Designing a minibinder for a DUF3168 domain protein

The target is a DUF3168 domain-containing protein from Rhodobacterales.

Target sequence: MDKGPALALQVAVIAALRADLSISELVADRIYDEPPEGAKFPYVRLGAIEPFPQRTSSTDGVRLMFGIEAHSRPIAGRVEATRINEAVIALLGGRTQALSLEGHRMVSLEWMTQTTGRETDGKSYLGITAFQALIEPSGS

Starting binder: SAEEEFIQLWAPQFVLKTFLERNDFPGITPEKKDEIRRLFREALAATDLAEKRRRVAIASAEFSKYSGPYLQ

Structure prediction before any mutation:
């Protein structure tokens, strides 16, 4: 199946997260698009990938927003979620070569924002980093 | 610039929607949660800057009624 840019991005992001040593030190192999029931903490989840609603450039590229979720437990607290967020930003922020896209080329990759918050179950913290990617079809 | 403001309005709404999707905040009914999800989707989808500003304000104000103790 020919992959659209969102699917190509999803595959590349998961692969990059799994290959990174700093992230592996924090979450081992617990990197998911959908965590299994009873997933052990901490873990990373690829959040939604959403298209930018209006193209603001003359290129043939598509602009996508995506987020990376850091899920942590209260014992490790905000510090663990923050550390995972920082490792993700270091891997992806401003580094177009961090992602190998099938059938596409990464034109830009920008860190947009991050946050952490206590989840309402009182038993976990959630960190979120958000990125903007501009992706073009590959000519090769 | 208008493009910079459009992007700056977009990114925080994405993060807030993610928190909403992962949590059940005290006092929020399932019907209200669905309403707030719709408000965020409409804010994210807006292609007109003035309309996006308006939708961002509505979605953020509605969500803040429930989220304050849990976000930084």
């Amino acid at each position: 199946m020919d992959k659209g840019p969102a699917l190509a991005l999803q595959v590349a992001v998961i692969a990059a997260l799994r290959a990174d040593l700093s992230i592996s030190e924090l979450v081992a192999d617990r990197i998911y698009d959908e965590p299994p029931e009873g997933a052990k903490f901490p873990y990373v989840r690829l959040g939604a990938i959403e298209p930018f609603p209006q193209r603001t450039s003359s290129t043939d590229g598509v602009r996508l927003m995506f987020g990376i979720e850091a899920h942590s437990r209260p014992i490790a607290g905000r510090v663990e979620a923050t550390r995972i967020n920082e490792a993700v930003i270091a891997l992806l922020g401003g580094r177009t070569q961090a992602l190998s896209l099938e059938g596409h080329r990464m034109v830009s990759l920008e860190w947009m924002t991050q946050t952490t918050g206590r989840e309402t179950d009182g038993k976990s913290y959630l960190g979120i980093t958000a990125f903007q990617a501009l992706i073009e079809p590959s000519g090769s | 610039s208008a493009e910079e403001e459009f992007i700056q309005l977009w990114a925080p709404q994405f993060v807030l929607k993610t928190f909403l999707e992962r949590n059940d905040f005290p006092g929020i009914t399932p019907e209200k949660k669905d309403e707030i999800r719709r408000l965020f989707r409409e804010a994210l989808a807006a292609t007109d800057l003035a309309e996006k500003r308006r939708r961002v304000a509505i979605a953020s104000a509605e969500f803040s009624k429930y989220s304050g103790p849990y976000l930084q």

All structures and effects described here come from computational predictions of the binding interface, not from measurements.

Which better describes the p.Glu3Leu variant: a stronger binder than the starting baseline, or a weaker one?

Prediction: Much weaker, with no reliable pose. The binder's Glu3, in helix 1, only grazes target Arg63. Leucine may forfeit a charge attraction, though so light a contact hardly explains the size of the loss.

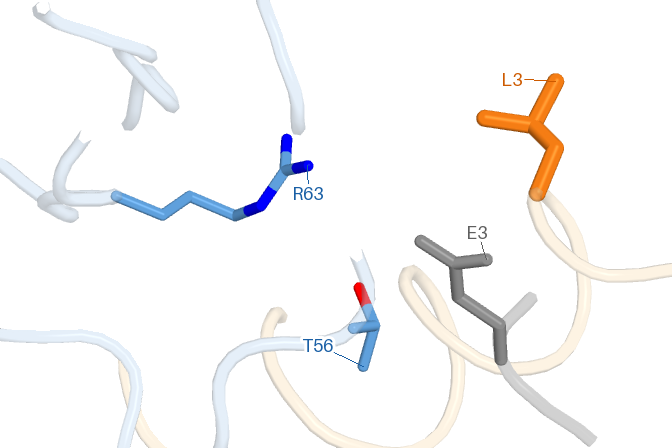
p.Glu3Leu overlaid on the baseline pose near target Thr56 and Arg63, with the old side chain gray, the new one orange and target residues blue. Only one of the repeated predictions is pictured each time, with dashes for its possible hydrogen bonds; the text goes by what most predictions agree on, which may be fewer bonds.

How would you characterise the impact of p.Lys52Arg on the bound state?

Prediction: It is greatly destabilised, and the pose becomes uncertain. The binder's Lys52, in helix 3, has no consistent target contact and arginine keeps its charge, so the contacts offer no explanation.

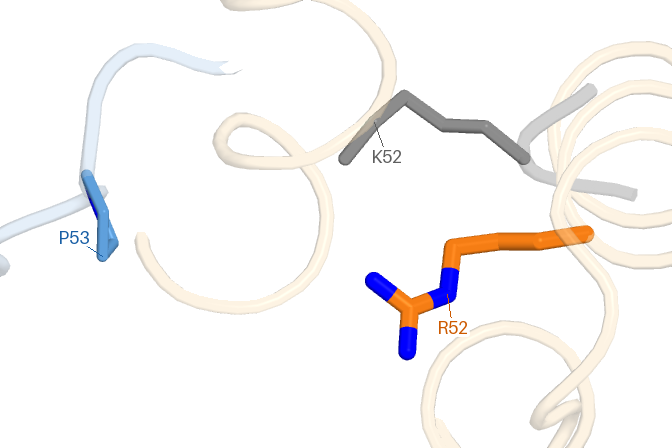
p.Lys52Arg near target Pro53.

True or false: p.Glu3Asp with p.Phe19Glu makes a weaker binder.

Prediction: True, much weaker, with no dependable pose. The binder's Phe19, in helix 1, lies against target Thr115, Thr116, Gly117, Leu126 and Ile128. Burying a charge on this partly hydrophobic surface is probably costly, but the shorter acid at position 3 may also contribute.

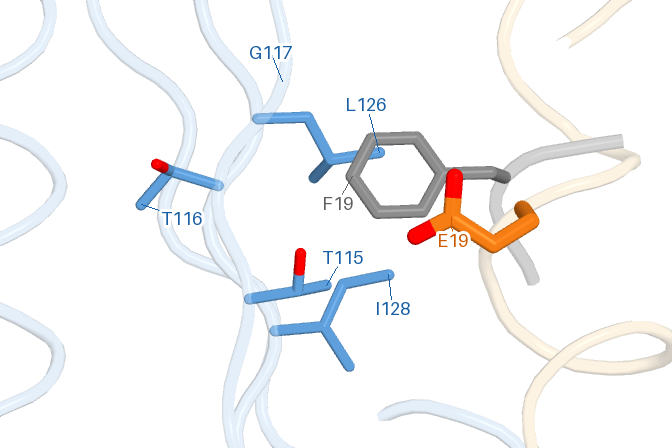
p.Phe19Glu overlaid on the baseline pose near target Thr115, Gly117, Leu126 and Ile128.

Does the variant with p.Phe63Leu and p.Gln72Ser retain less affinity than the baseline?

Prediction: No, it holds more, and becomes the baseline. Binder position 63, in helix 3, makes no lasting target contact either way, while the terminal Ser72 drops glutamine's faint touch on target Arg78 and Thr116. Elsewhere, binder Ala11 and Leu44 gain contact with target Met65 and Pro53, respectively. The benefit may be indirect, and neither edit can be credited alone.

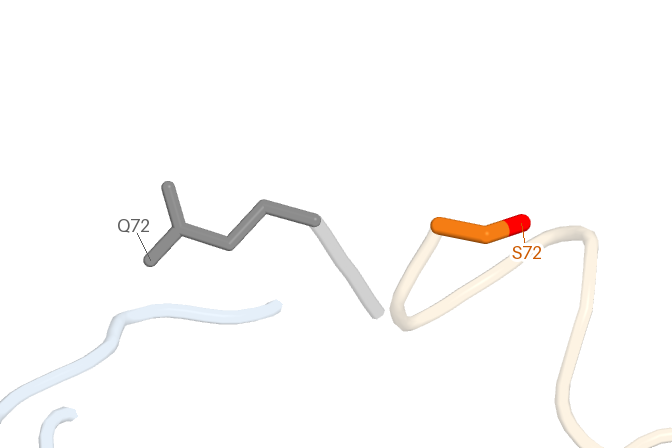
p.Gln72Ser, with the old binder overlaid on the new pose and no target residue close enough to draw.

Is p.Thr18His with p.Ala46Tyr likely to strengthen binding?

Prediction: No, it probably weakens it greatly, leaving no credible pose. The binder's Thr18, in helix 1, sits against target Glu69 and Ile128, and the backbone of its loop residue Ala46 hydrogen-bonds to target Gln54. Either new ring could crowd a site that suits a small residue.

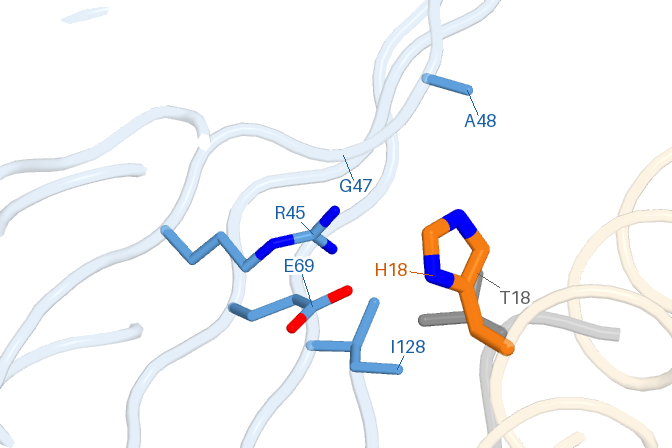
p.Thr18His near target Arg45, Glu69 and Ile128.

On the current baseline, does p.Lys52Arg give a stronger binder or a weaker one?

Prediction: A much weaker one, again without a reliable pose. The binder's Lys52 now brushes target Gln54, too faint a contact to explain the result.

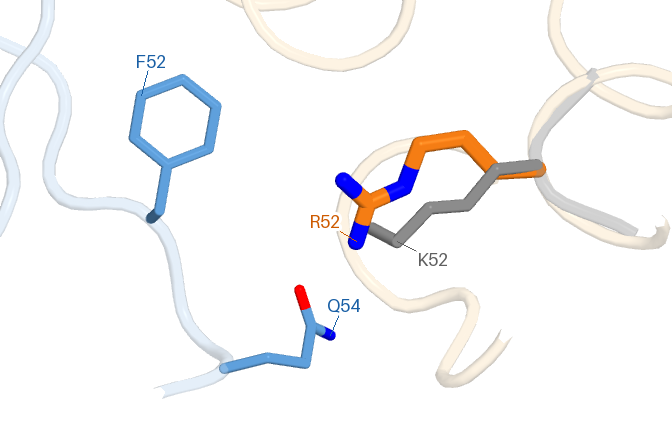
p.Lys52Arg overlaid on the baseline pose near target Phe52 and Gln54.

How do p.Phe14Arg and p.Leu44Trp together affect the bound state?

Prediction: It is severely destabilised, with no trustworthy pose. The binder's Phe14, in helix 1, rests on target Ala48, Glu50, Met65, Phe66, Gly67 and Ala130, and its Leu44, in helix 2, meets target Phe52 and Pro53. A charge on the first patch or extra bulk on the second could be responsible.

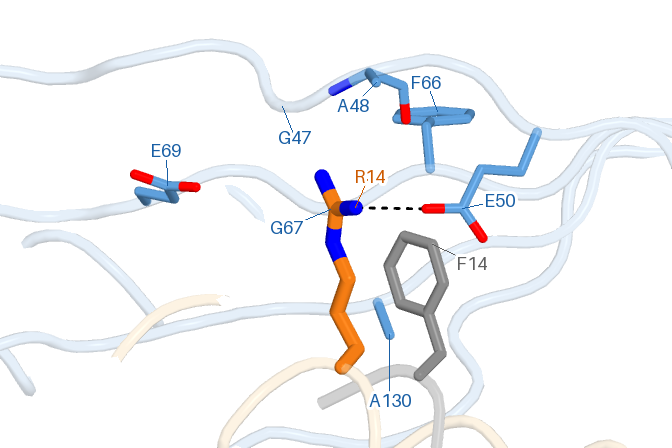
p.Phe14Arg near target Ala48, Glu50, Phe66, Gly67 and Ala130.

True or false: p.Lys17Asn weakens binding.

Prediction: True, and greatly; no convincing pose remains. The binder's Lys17, in helix 1, forms a salt bridge with target Glu50, which a short, neutral asparagine cannot reproduce.

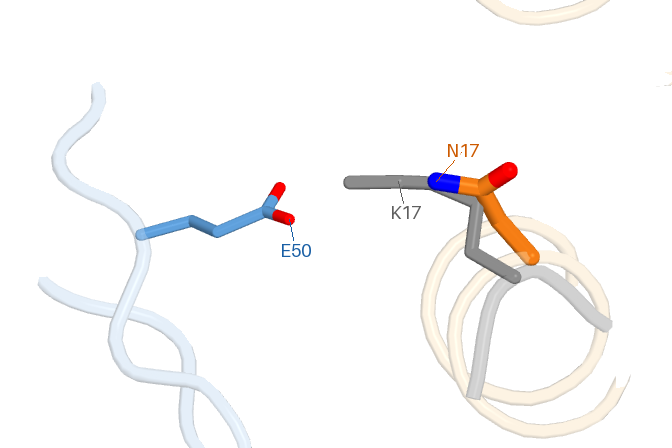
p.Lys17Asn near target Glu50.

Does the p.Glu3Gln variant have less affinity than the baseline?

Prediction: Yes, it retains less. In this baseline the binder's Glu3 forms a salt bridge with target Arg63, which glutamine only skims. Binder Arg22 also leaves target Arg45 and Glu69 for Glu119. Since glutamine keeps glutamate's size, the negative charge seems to matter, consistent with the leucine result.

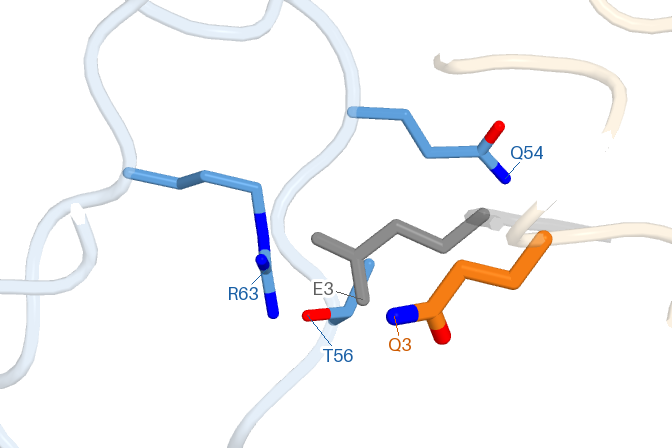
p.Glu3Gln near target Gln54, Thr56 and Arg63.

Is p.Lys17Tyr likely to strengthen binding?

Prediction: No, it probably weakens it greatly. The salt bridge to target Glu50 disappears, and tyrosine finds no stable contact. Binder Ala11 also loses target Met112, and binder Leu44 loses target Pro53. Alongside asparagine, this suggests that position 17 needs its positive charge.

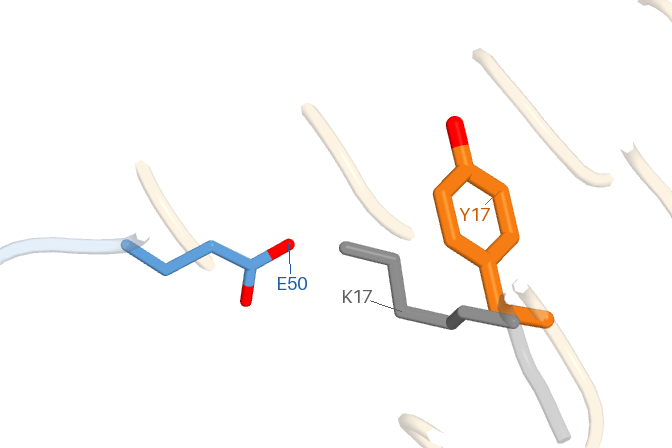
p.Lys17Tyr near target Glu50.

Is the p.Phe14Lys variant a stronger binder than the baseline, or a weaker one?

Prediction: Far weaker, with an uncertain pose. Here binder position 14 changes alone. A flat ring plausibly suits the shallow surface around target Ala48, Gly67 and Ala130 better than flexible, charged lysine or arginine, despite the nearby Glu50.

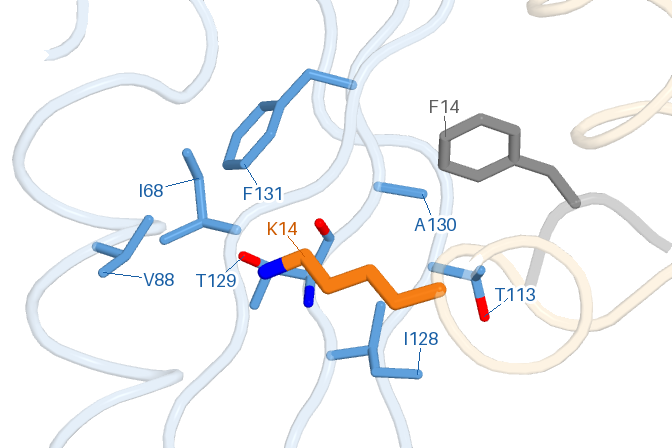
p.Phe14Lys overlaid on the baseline pose near target Ile128, Thr129 and Ala130.

What is the impact of p.Arg22Asp on the bound state?

Prediction: It is strongly destabilised, with no settled pose. The binder's Arg22, in helix 1, touches target Arg45 and Leu126 and forms a salt bridge with Glu69. Aspartate would relieve the like-charge pairing with Arg45, but may be repelled by the target's nearby acids.

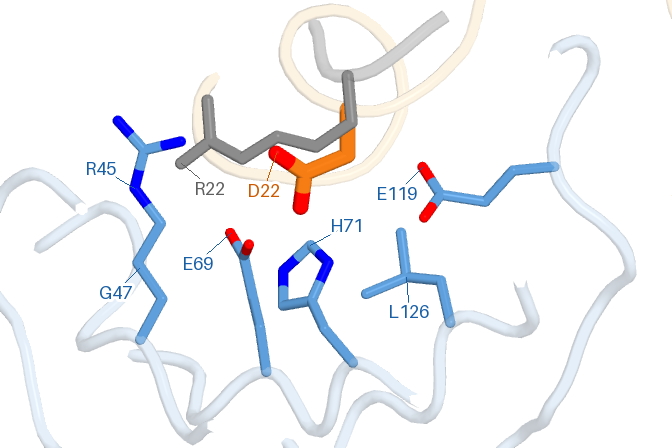
p.Arg22Asp overlaid on the baseline pose near target Arg45, Glu69, Glu119 and Leu126.

True or false: p.Ile7Lys makes a weaker binder.

Prediction: True, much weaker. The binder's Ile7, in helix 1, nestles among target Phe52, Arg63, Met112 and Gln132. Lysine keeps only Met112 and adds a salt bridge to target Glu110, while binder Trp10 loses its hold on target Glu50 and Phe52. The new ion pair apparently cannot repay the lost packing.

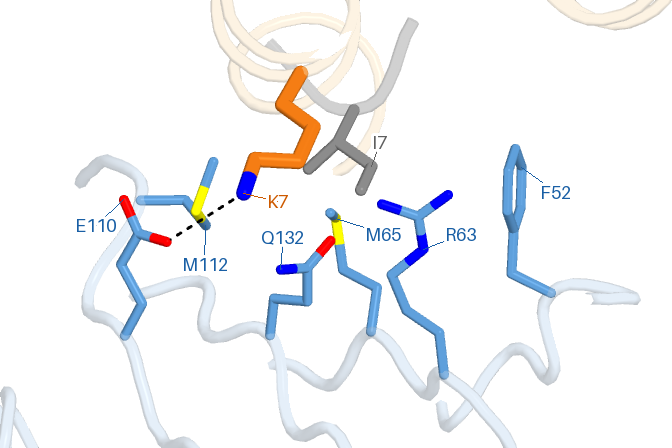
p.Ile7Lys near target Phe52, Arg63, Glu110 and Met112.

Does the p.Leu44Lys variant retain less affinity than the baseline?

Prediction: No, it holds more, and the edit is carried forward. The binder's Leu44 lies against target Phe52 and Pro53. Lysine keeps Phe52, forms a salt bridge with Glu50 and hydrogen-bonds to the Pro51 backbone. Its hydrocarbon stem probably preserves packing while its tip adds polar bonds. Elsewhere, binder Arg22 pairs with target Glu119, and binder Ile7 loses target Met112.

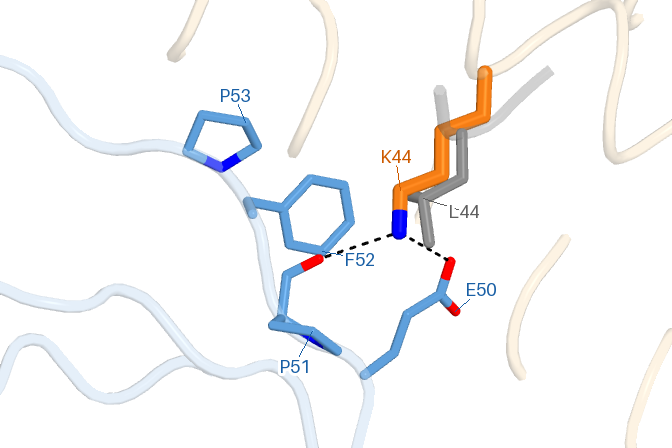
p.Leu44Lys near target Glu50, Pro51, Phe52 and Pro53.

Is p.Ala11Leu with p.Val15Leu likely to strengthen binding?

Prediction: No, it probably weakens it greatly. In helix 1, the binder's Ala11 meets target Met65 and Met112, and its Val15 meets target Thr115 and Ile128. Both leucines keep those partners and add Thr113, but binder Arg22 and Asn23 lose contacts with target Glu119. The added bulk may shift the helix, though neither edit is tested alone.

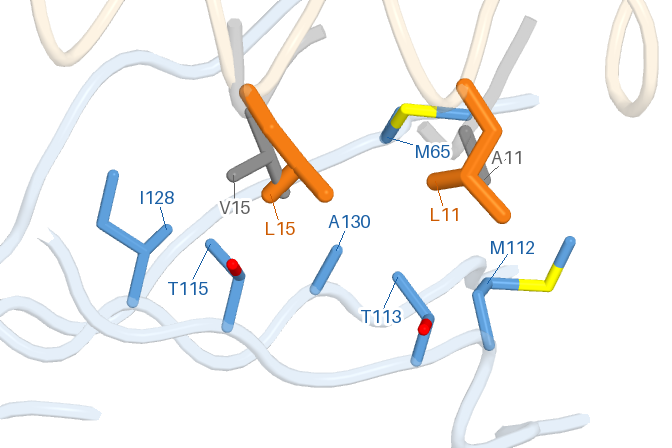
p.Ala11Leu and p.Val15Leu near target Met65, Met112, Thr113, Thr115 and Ile128.

Which describes the variant with p.Trp10Phe and p.Ser72Gln: stronger than the baseline, or weaker?

Prediction: Much weaker. The binder's Trp10, in helix 1, touches target Glu50 and Phe52 and hydrogen-bonds to Glu50. Phenylalanine, lacking the ring NH, keeps only Phe52. The restored Gln72 loses serine's marginal contact with target Thr116. The missing hydrogen bond is a plausible cause, but the edits are not separated.

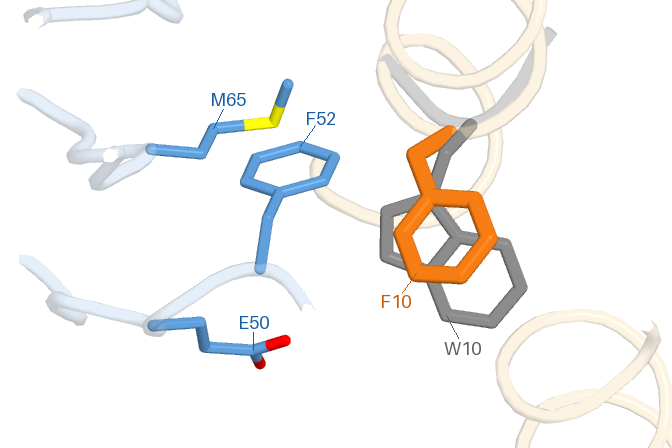
p.Trp10Phe near target Glu50, Phe52 and Met65.

How would you characterise the impact of p.Ile7Met on the bound state?

Prediction: It is stabilised, and this variant becomes the baseline. Methionine keeps isoleucine's contacts with target Phe52, Arg63 and Gln132 and also reaches Met65. Binder Glu3 regains its salt bridge with target Arg63, and binder Gln8 hydrogen-bonds to target Glu110. Given the lysine result, this site seems to welcome a long, flexible chain provided it is nonpolar.

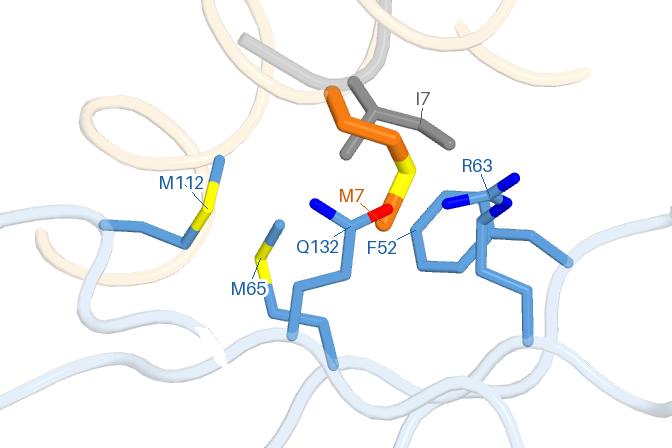
p.Ile7Met near target Phe52, Arg63, Met65 and Gln132.

True or false: p.Arg22Asp weakens binding on this baseline.

Prediction: True, greatly, and the pose is again unreliable. The binder's Arg22 now merely sits near the like-charged target Arg45, so no lost salt bridge explains this. Repulsion from target Glu69 and Glu119, or aspartate's poor fit in helices, could account for both results.

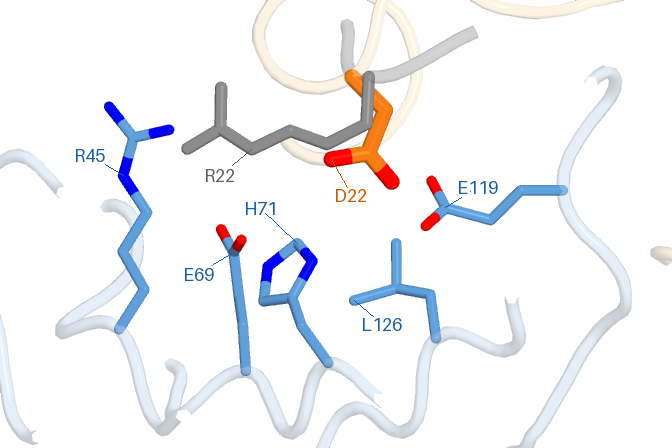
p.Arg22Asp overlaid on the baseline pose near target Arg45, Glu69 and Glu119.

Does the p.Phe25Met variant have less affinity than the baseline?

Prediction: Yes, it retains less. The binder's loop residue Phe25 rests on target Thr120, which methionine scarcely reaches. Binder Ser72 gains hydrogen bonds to target Thr116, but binder Tyr70 loses contact with target Glu119. A rigid ring may support this edge of the interface better.

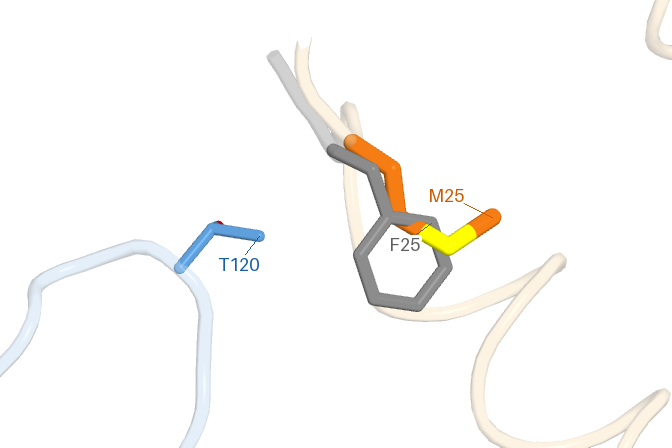
p.Phe25Met near target Thr120.

The best design carries p.Ile7Met, p.Leu44Lys, p.Phe63Leu and p.Gln72Ser. It has a confidently modelled interface and is predicted to bind far better than the starting binder.

Final sequence: SAEEEFMQLWAPQFVLKTFLERNDFPGITPEKKDEIRRLFREAKAATDLAEKRRRVAIASAELSKYSGPYLS

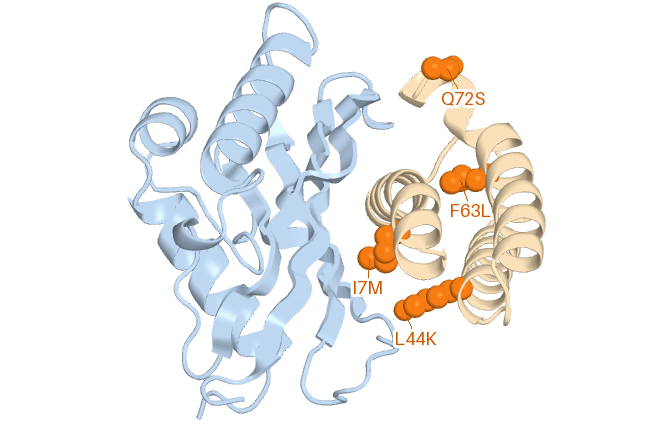
The final complex, with the target pale blue, the binder pale orange and side chains that differ from the start as orange spheres.

What does this target want from a binder?

The predictions favor a helix that lays nonpolar side chains across the target's strands: Met7 by target Phe52 and Met65, Phe14 over target Ala48 and Gly67, and, less certainly, Phe19 on target Leu126 and Ile128. Paired edits tentatively support keeping binder positions 11, 15 and 18 small.

Around this core, they favor binder Lys17 and Lys44, and probably Trp10, bonding to target Glu50, with binder Glu3 facing target Arg63 and Phe25 on target Thr120. They disfavor charges in the nonpolar core, neutral residues at binder positions 3 and 17, aspartate at 22 and, for unclear reasons, arginine at 52.